Biochemist: The target is a DUF4437 domain-containing protein from Pseudomonadota, and the binder is an 85-residue minibinder.

Target sequence: MGAMNYVSLVAGLALSLTVSGVYGADDLPSGAVRITPKELKWGPGRLPGQELAPLLGDGTKPGPYVQRVKFPANYTAQAHSHPEDRTYTVISGTWYVGYGDKLDPAKLKALPAGSFHTEPANVSHFVVTKKEGAIVQISGTGPTATKFVDPAHAPKK

Starting design: EEMDEEEEELAELLIKAAPYVKNMTLGEAFDLADDEEEEDLAMFIYLFVKGGPKSREEYEKLIKILIKKFGKEKVKKLLEKILSR

In silico complex, binder last:
Amino acid sequence: MGAMNYVSLVAGLALSLTVSGVYGADDLPSGAVRITPKELKWGPGRLPGQELAPLLGDGTKPGPYVQRVKFPANYTAQAHSHPEDRTYTVISGTWYVGYGDKLDPAKLKALPAGSFHTEPANVSHFVVTKKEGAIVQISGTGPTATKFVDPAHAPKK
Amino acid sequence: EEMDEEEEELAELLIKAAPYVKNMTLGEAFDLADDEEEEDLAMFIYLFVKGGPKSREEYEKLIKILIKKFGKEKVKKLLEKILSR
């Protein structure tokens, strides 16, 4: 029991030091990511009206990426596809998503916060948000791109 | 193809409403709704009209779908709200 008491004291001190010292802010092991919502760096999204915050990697480059995209209230994304497989987790709001080459409200399914869906490579899909908008977390392997089924729906610049 | 009198009246109302819908934003369409079912109805009408030019036959098909899904009274109510803007 002497070794247990000494180990308990050392473990208690080590736990305190571990909580406060070894992994302080910005002192992470190589490759580790630990981000709160406040630490997200939101910038312009890939489509007008959207915002994007990276969590891991960079979707414009080869390699794994994770990002969040904020869709504003009352938003429509016309039928489009991406070259890579994607997974989506709905973080907040409600994500109305459907698959096909033309936006059809009869094909939309409401995905509230906590929902999951996929966008297989080159499969066309479309999205609507209502008054709440939506934030989704997206993962895939870049480089990503967006190809609208009808080129007239692509953003003009 | 063949429609009863009430379906024809609602189809005509929808056709009359279409120019007003073309001038709305999606947010304005949702603002007409008093509940979640009316929001869905407004979205159906909005997206249909915004999807490009439509034939009379396409409006007639939409009306049948909307009546089955939402009921004649709710469809008429929303169309009248659009026309009163």

How does the binder sit?

Structural biologist: It presents helices 2 and 3 to the target. From helix 2, Leu26 rests on target Asn74 and Phe30 on Lys130, while Asp31 forms a salt bridge with Lys131. From helix 3, Glu39 and Asp40 pair with target Lys130, Met43 lies against Leu108 and Val128, Phe44 covers Pro105 and Ala106, and Leu47 meets Leu103 and Pro105. All the structures and outcomes here are computed, not measured in an experiment.

Biochemist: We compare each mutant with the best design so far, the reference. What does Phe30Ala do in binder helix 2?

Structural biologist: The modelled interface deteriorates. Phe30 lies against target Lys130, whose long hydrocarbon stem suits an aromatic ring. With alanine, the binder cannot be placed reliably, so I can only infer that a methyl group is too small to replace that packing.

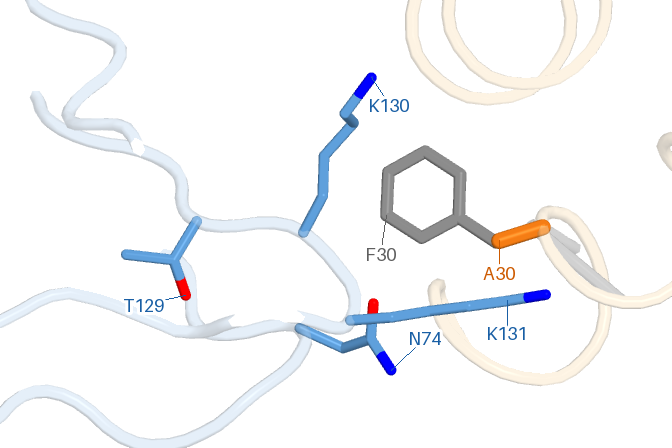
Phe30Ala near target Asn74, Thr129, Lys130 and Lys131, with the old side chain gray, the new one orange and target residues blue. Each close-up shows one of several predicted models, with close polar atoms joined by dashes; the description keeps to bonds found in a majority of the models.

Biochemist: What about Phe44Trp, in helix 3?

Structural biologist: It improves the modelled interface. Tryptophan covers the same target residues as phenylalanine, Pro105 and Ala106. Proline rings stack well against aromatic faces, and the broader indole probably covers this small nonpolar patch more fully. This mutant becomes the reference.

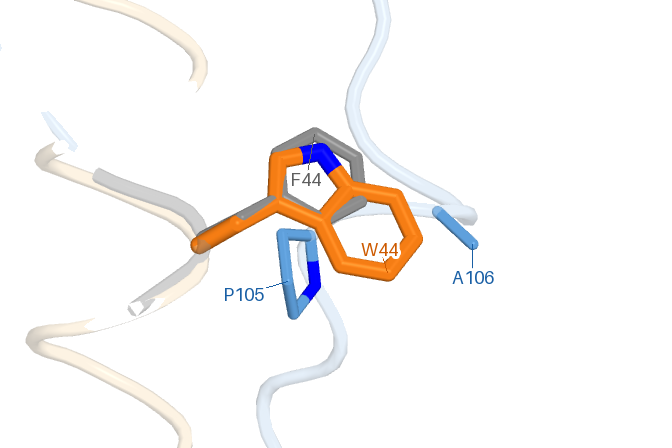
Phe44Trp beside target Pro105 and Ala106.

Biochemist: And Glu7Asp, in helix 1?

Structural biologist: The modelled interface is essentially unchanged. The substitution shortens the side chain and keeps its charge, and neither version makes lasting contact with the target. Glu7 stays.

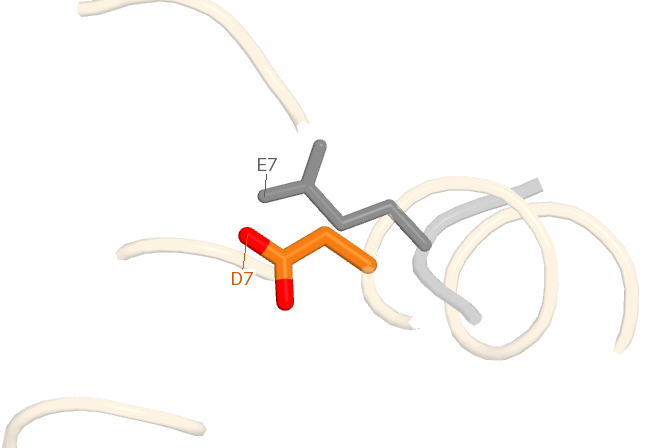
Glu7Asp, with no target residue close enough to be drawn.

Biochemist: How does Ile65Lys fare in helix 4?

Structural biologist: Here the modelled interface improves, though the contacts don't explain why: neither isoleucine nor lysine engages the target consistently. An indirect effect on the binder's helices or overall charge is possible, but that is a guess. Lys65 joins Trp44 in the reference.

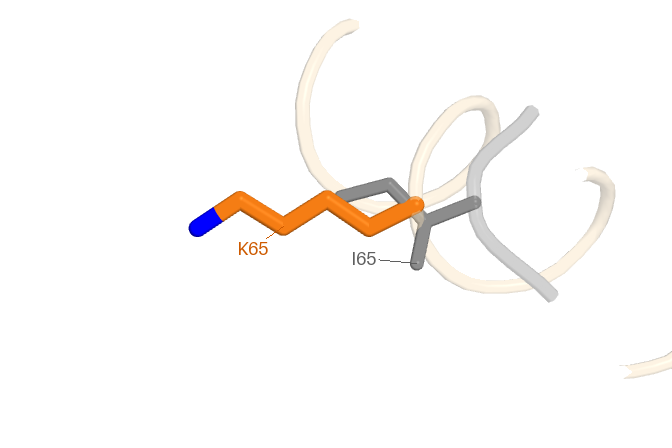
Ile65Lys, with no target residue within drawing range.

Biochemist: What happens with Phe48Lys, in helix 3?

Structural biologist: The modelled interface holds steady. In the current reference, Phe48 leans on target Pro105. Lysine keeps that contact and adds a salt bridge to target Asp104. Exposed charges give up favorable interactions with water when they pair, so the bridge may only offset the loss of the ring. The reference keeps Phe48.

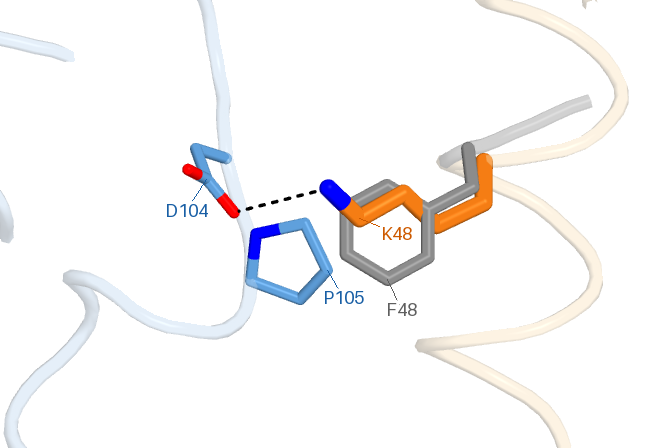
Phe48Lys next to target Asp104 and Pro105.

Biochemist: Does Lys72Arg, in helix 5, change anything?

Structural biologist: It leaves the modelled interface much as it is. One positive side chain replaces another, and neither settles against the target. The substitution is not carried forward.

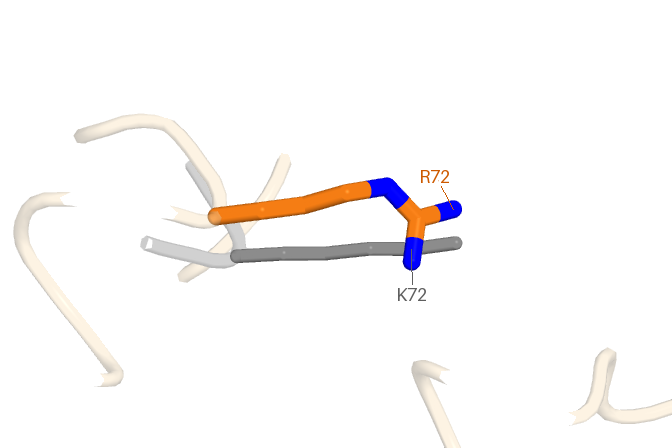
Lys72Arg, with no target residue near enough to show.

Biochemist: Back in helix 3, what comes of Trp44Val?

Structural biologist: The modelled interface deteriorates sharply. Where tryptophan covers target Pro105 and Ala106, the valine mutant has no dependable placement at all. Valine is short, branched near the backbone and less comfortable in a helix. Being hydrophobic is apparently not enough here, and the position seems to need a broad ring.

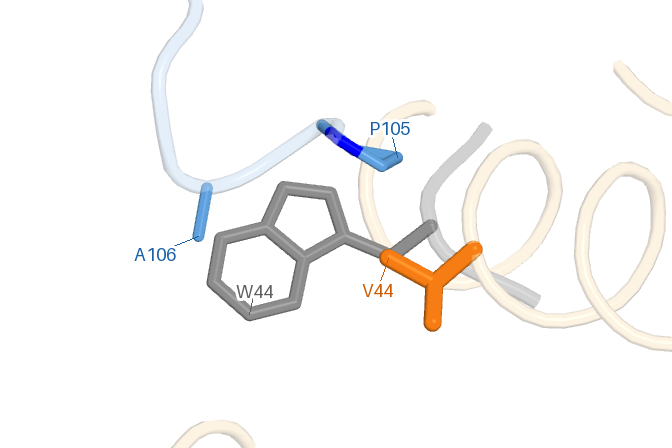
Trp44Val alongside target Pro105 and Ala106.

Biochemist: What about Leu47Phe, a turn further along?

Structural biologist: With this one the modelled interface improves. Leucine touches target Leu103 and Pro105, whereas phenylalanine keeps both and also reaches Thr76 and Val128. Binder Met43 now meets Pro105 too. The ring seems to fill a largely nonpolar space that leucine leaves partly empty. Phe47 enters the reference.

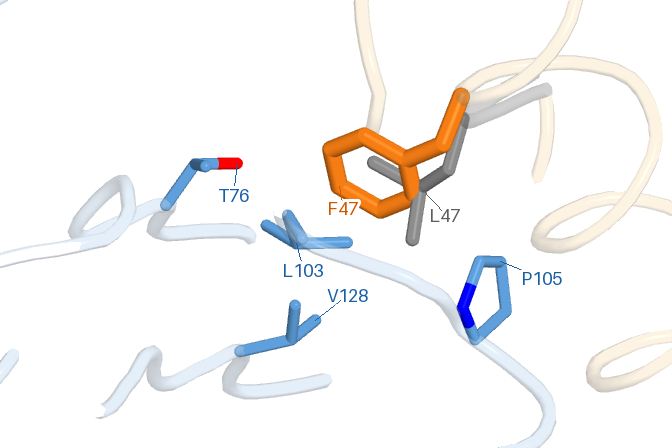
Leu47Phe among target Thr76, Leu103, Pro105 and Val128.

Biochemist: And Phe30Gly, in helix 2?

Structural biologist: The deterioration of the modelled interface is large. Glycine loses the packing against target Lys130, and although binder Met43 picks up contact with that lysine, it does not compensate. Glycine may also loosen the helix. Since alanine is unfavorable too, the missing ring is the likely common cause.

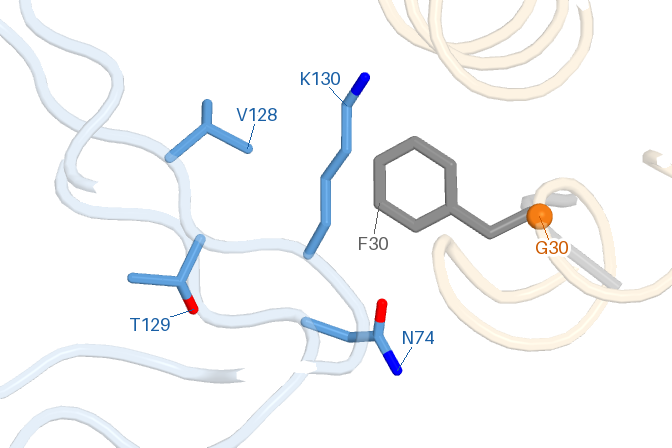
Phe30Gly near target Asn74, Val128, Thr129 and Lys130.

Biochemist: How does Leu26Met do in the same helix?

Structural biologist: The modelled interface deteriorates. Leucine rests on target Asn74, while methionine extends to Tyr75 and Val128 as well, and binder Phe48 picks up contact with Pro105. The added contacts don't account for the result. Perhaps the flexible chain costs more to hold in place than compact leucine does. Leu26 remains.

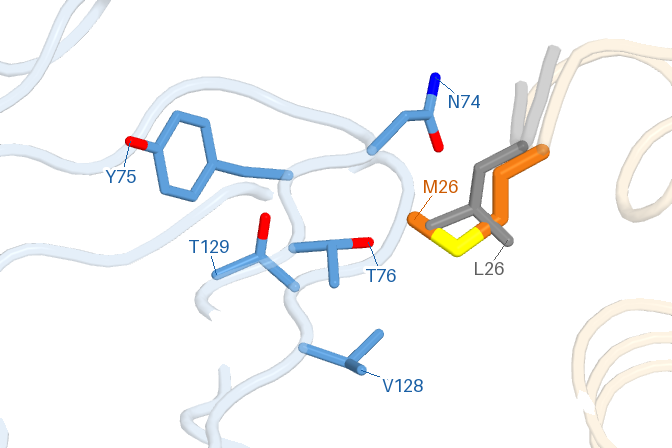
Leu26Met beside target Asn74, Tyr75, Thr76, Val128 and Thr129.

Biochemist: What is the effect of Asp40Ile, in helix 3?

Structural biologist: It makes the modelled interface deteriorate severely. Aspartate forms a salt bridge with target Lys130, whereas isoleucine only grazes Tyr96. Other binder residues find new partners: Phe30 meets Val128, Glu39 hydrogen-bonds to Tyr96, and Met43 lies against Tyr96. These gains apparently cannot replace a negative charge beside the lysine.

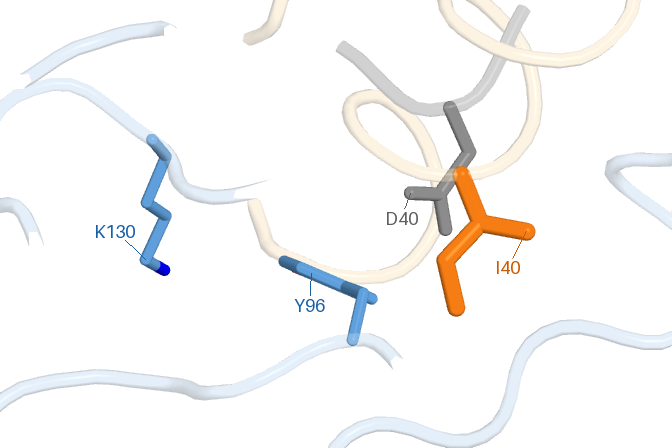
Asp40Ile with target Tyr96 and Lys130.

Biochemist: And Met43Gly, in the middle of that helix?

Structural biologist: The modelled interface deteriorates greatly. Methionine spans target Pro105, Leu108 and Val128, a nonpolar cluster that suits its pliable chain. Without it, the prediction finds no convincing way to seat the binder. Glycine probably leaves a hole and weakens the helix, and this mutant cannot separate those effects.

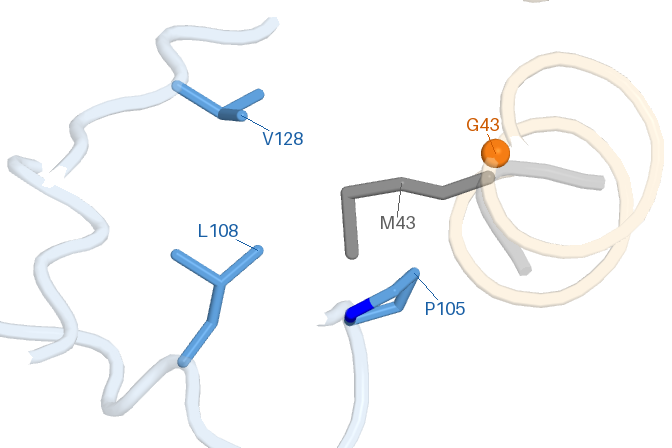
Met43Gly near target Pro105, Leu108 and Val128.

Biochemist: What does Asp31Leu do in helix 2?

Structural biologist: There is no appreciable change in the modelled interface. Despite its salt bridge in the starting design, Asp31 only brushes target Lys131 in this reference, and leucine has no lasting partner. Elsewhere, binder Phe48 gains contact with Asp104 and Pro105, while Met43 loses Pro105. The aspartate seems to contribute little, but the reference retains it.

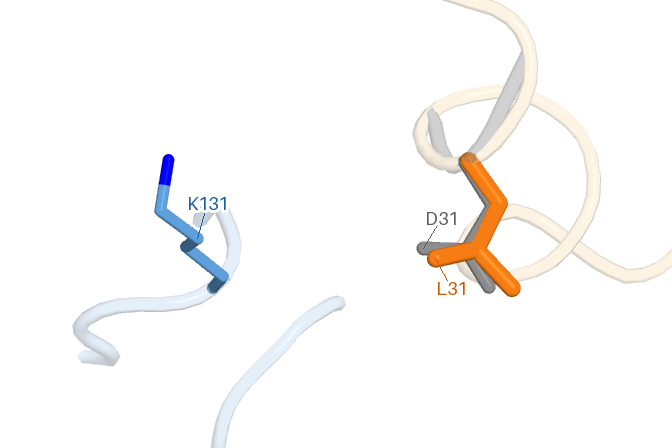
Asp31Leu next to target Lys131.

Biochemist: How about Leu26His?

Structural biologist: The modelled interface deteriorates badly. Leucine's contact with target Asn74 gives way to a complex too uncertain to interpret. A flat, polar ring may fit poorly here. Taken with methionine, this suggests that leucine's compact, nonpolar shape matters more than its modest contact implies.

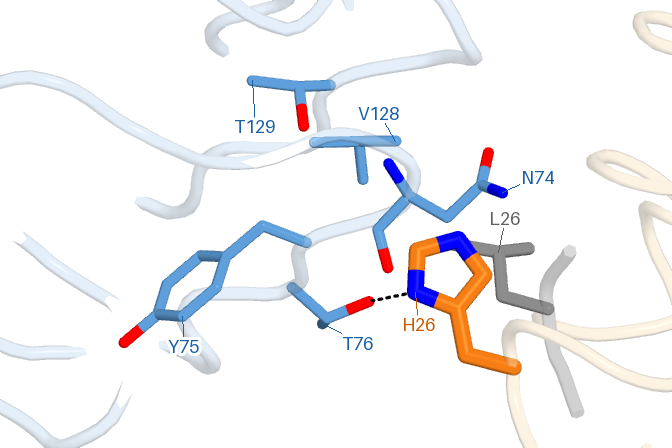
Leu26His beside target Asn74, Tyr75, Thr76, Val128 and Thr129.

Biochemist: And Phe47His, in helix 3?

Structural biologist: This brings a steep deterioration of the modelled interface. Histidine still touches target Leu103 and Val128, and it exchanges phenylalanine's packing on Thr76 for a hydrogen bond. However, it loses Pro105, as does binder Met43. The hydrogen bond is probably poor compensation for putting a smaller, polar ring among nonpolar neighbors.

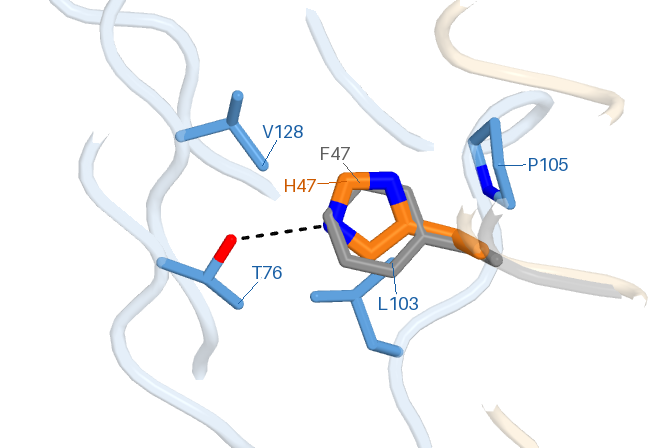
Phe47His among target Thr76, Leu103, Pro105 and Val128.

Biochemist: What comes of Glu39Tyr, earlier in that helix?

Structural biologist: The modelled interface deteriorates by a wide margin. Glutamate both lies along target Lys130 and pairs with its charge. Tyrosine gives up those interactions and rests on Lys131 instead. As with Asp40Ile, removing an acidic partner of Lys130 looks costly, even with the neighboring acid still present.

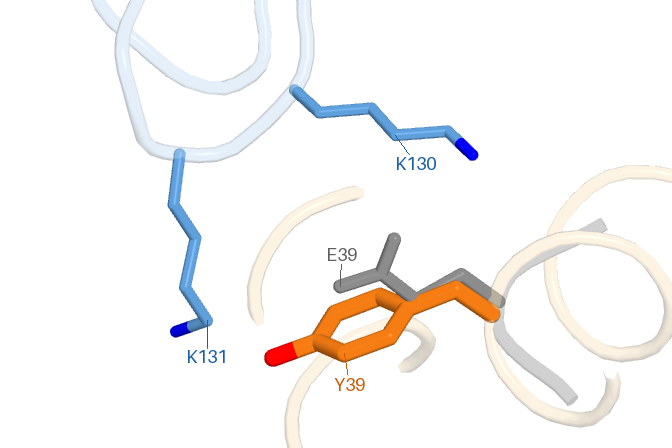
Glu39Tyr with target Lys130 and Lys131.

Biochemist: What about Glu36Pro, also in helix 3?

Structural biologist: The modelled interface improves. Glutamate only skims target Tyr96 and Lys130, and proline keeps just a light touch on Lys130, so direct contact hardly explains it. Further along, binder Phe48 now settles against Asp104 and Pro105. Proline is often well suited to the start of a helix, and it may steady this one. The mutant becomes the reference.

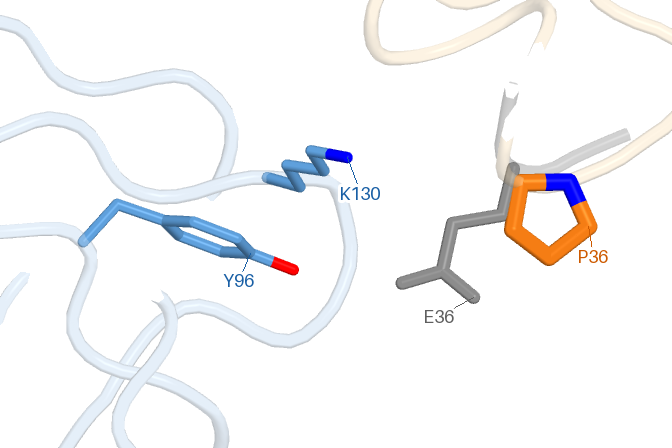
Glu36Pro near target Tyr96 and Lys130.

Biochemist: On that reference, what does Trp44Phe do?

Structural biologist: Restoring the original residue makes the modelled interface deteriorate. Phenylalanine still covers target Pro105 and Ala106, but binder Phe48 loses its contacts with Asp104 and Pro105. The larger ring is thus favored in both backgrounds, probably for its coverage and perhaps also for supporting its neighbor. Trp44 stays.

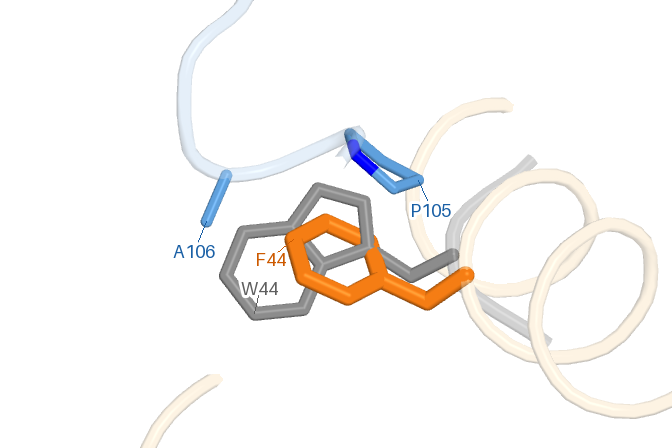
Trp44Phe beside target Pro105 and Ala106.

Biochemist: Which design comes out best overall?

Structural biologist: The one carrying Glu36Pro, Phe44Trp, Leu47Phe and Ile65Lys. Its modelled interface improves greatly over the start and is predicted with confidence, though whether it really binds is unknown.

Final design: EEMDEEEEELAELLIKAAPYVKNMTLGEAFDLADDPEEEDLAMWIYFFVKGGPKSREEYEKLIKKLIKKFGKEKVKKLLEKILSR

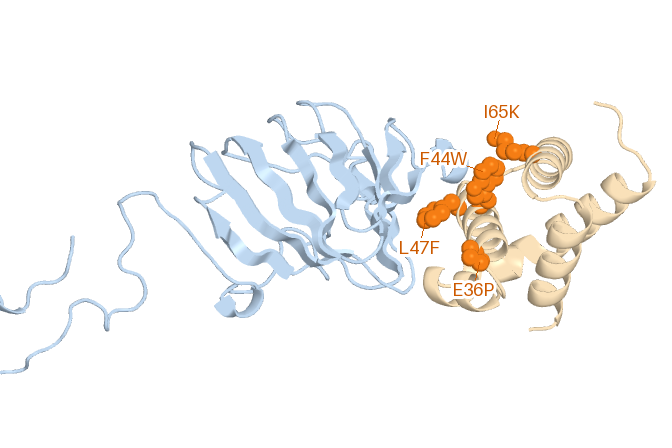
The whole final complex, with the target pale blue, the binder pale orange and the side chains that differ from the start as orange spheres.

Biochemist: So what does this target want from a binder?

Structural biologist: The predictions favor large nonpolar side chains from helix 3 over the patch around target Pro105. Binder position 44 does best with tryptophan over Pro105 and Ala106, and position 47 with phenylalanine among Thr76, Leu103, Pro105 and Val128. Met43 bridges Pro105, Leu108 and Val128. Position 48, at the edge, accepts phenylalanine or lysine.

They also favor surrounding target Lys130 with binder acids at 39 and 40 for its charge and a ring at 30 for its stem, while keeping Leu26 against target Asn74. Pro36 and Lys65 help in the models, apparently indirectly, whereas the substitutions tried at 7, 31 and 72 make little difference.

The predictions argue against shrinking binder residues 30, 43 or 44, putting histidine at 26 or 47, using methionine at 26, and trading either acid at 39 or 40 for a bulky neutral side chain. An extra contact, hydrogen bond or salt bridge is not enough by itself: the favored designs cover the nonpolar patch while keeping target Lys130 paired.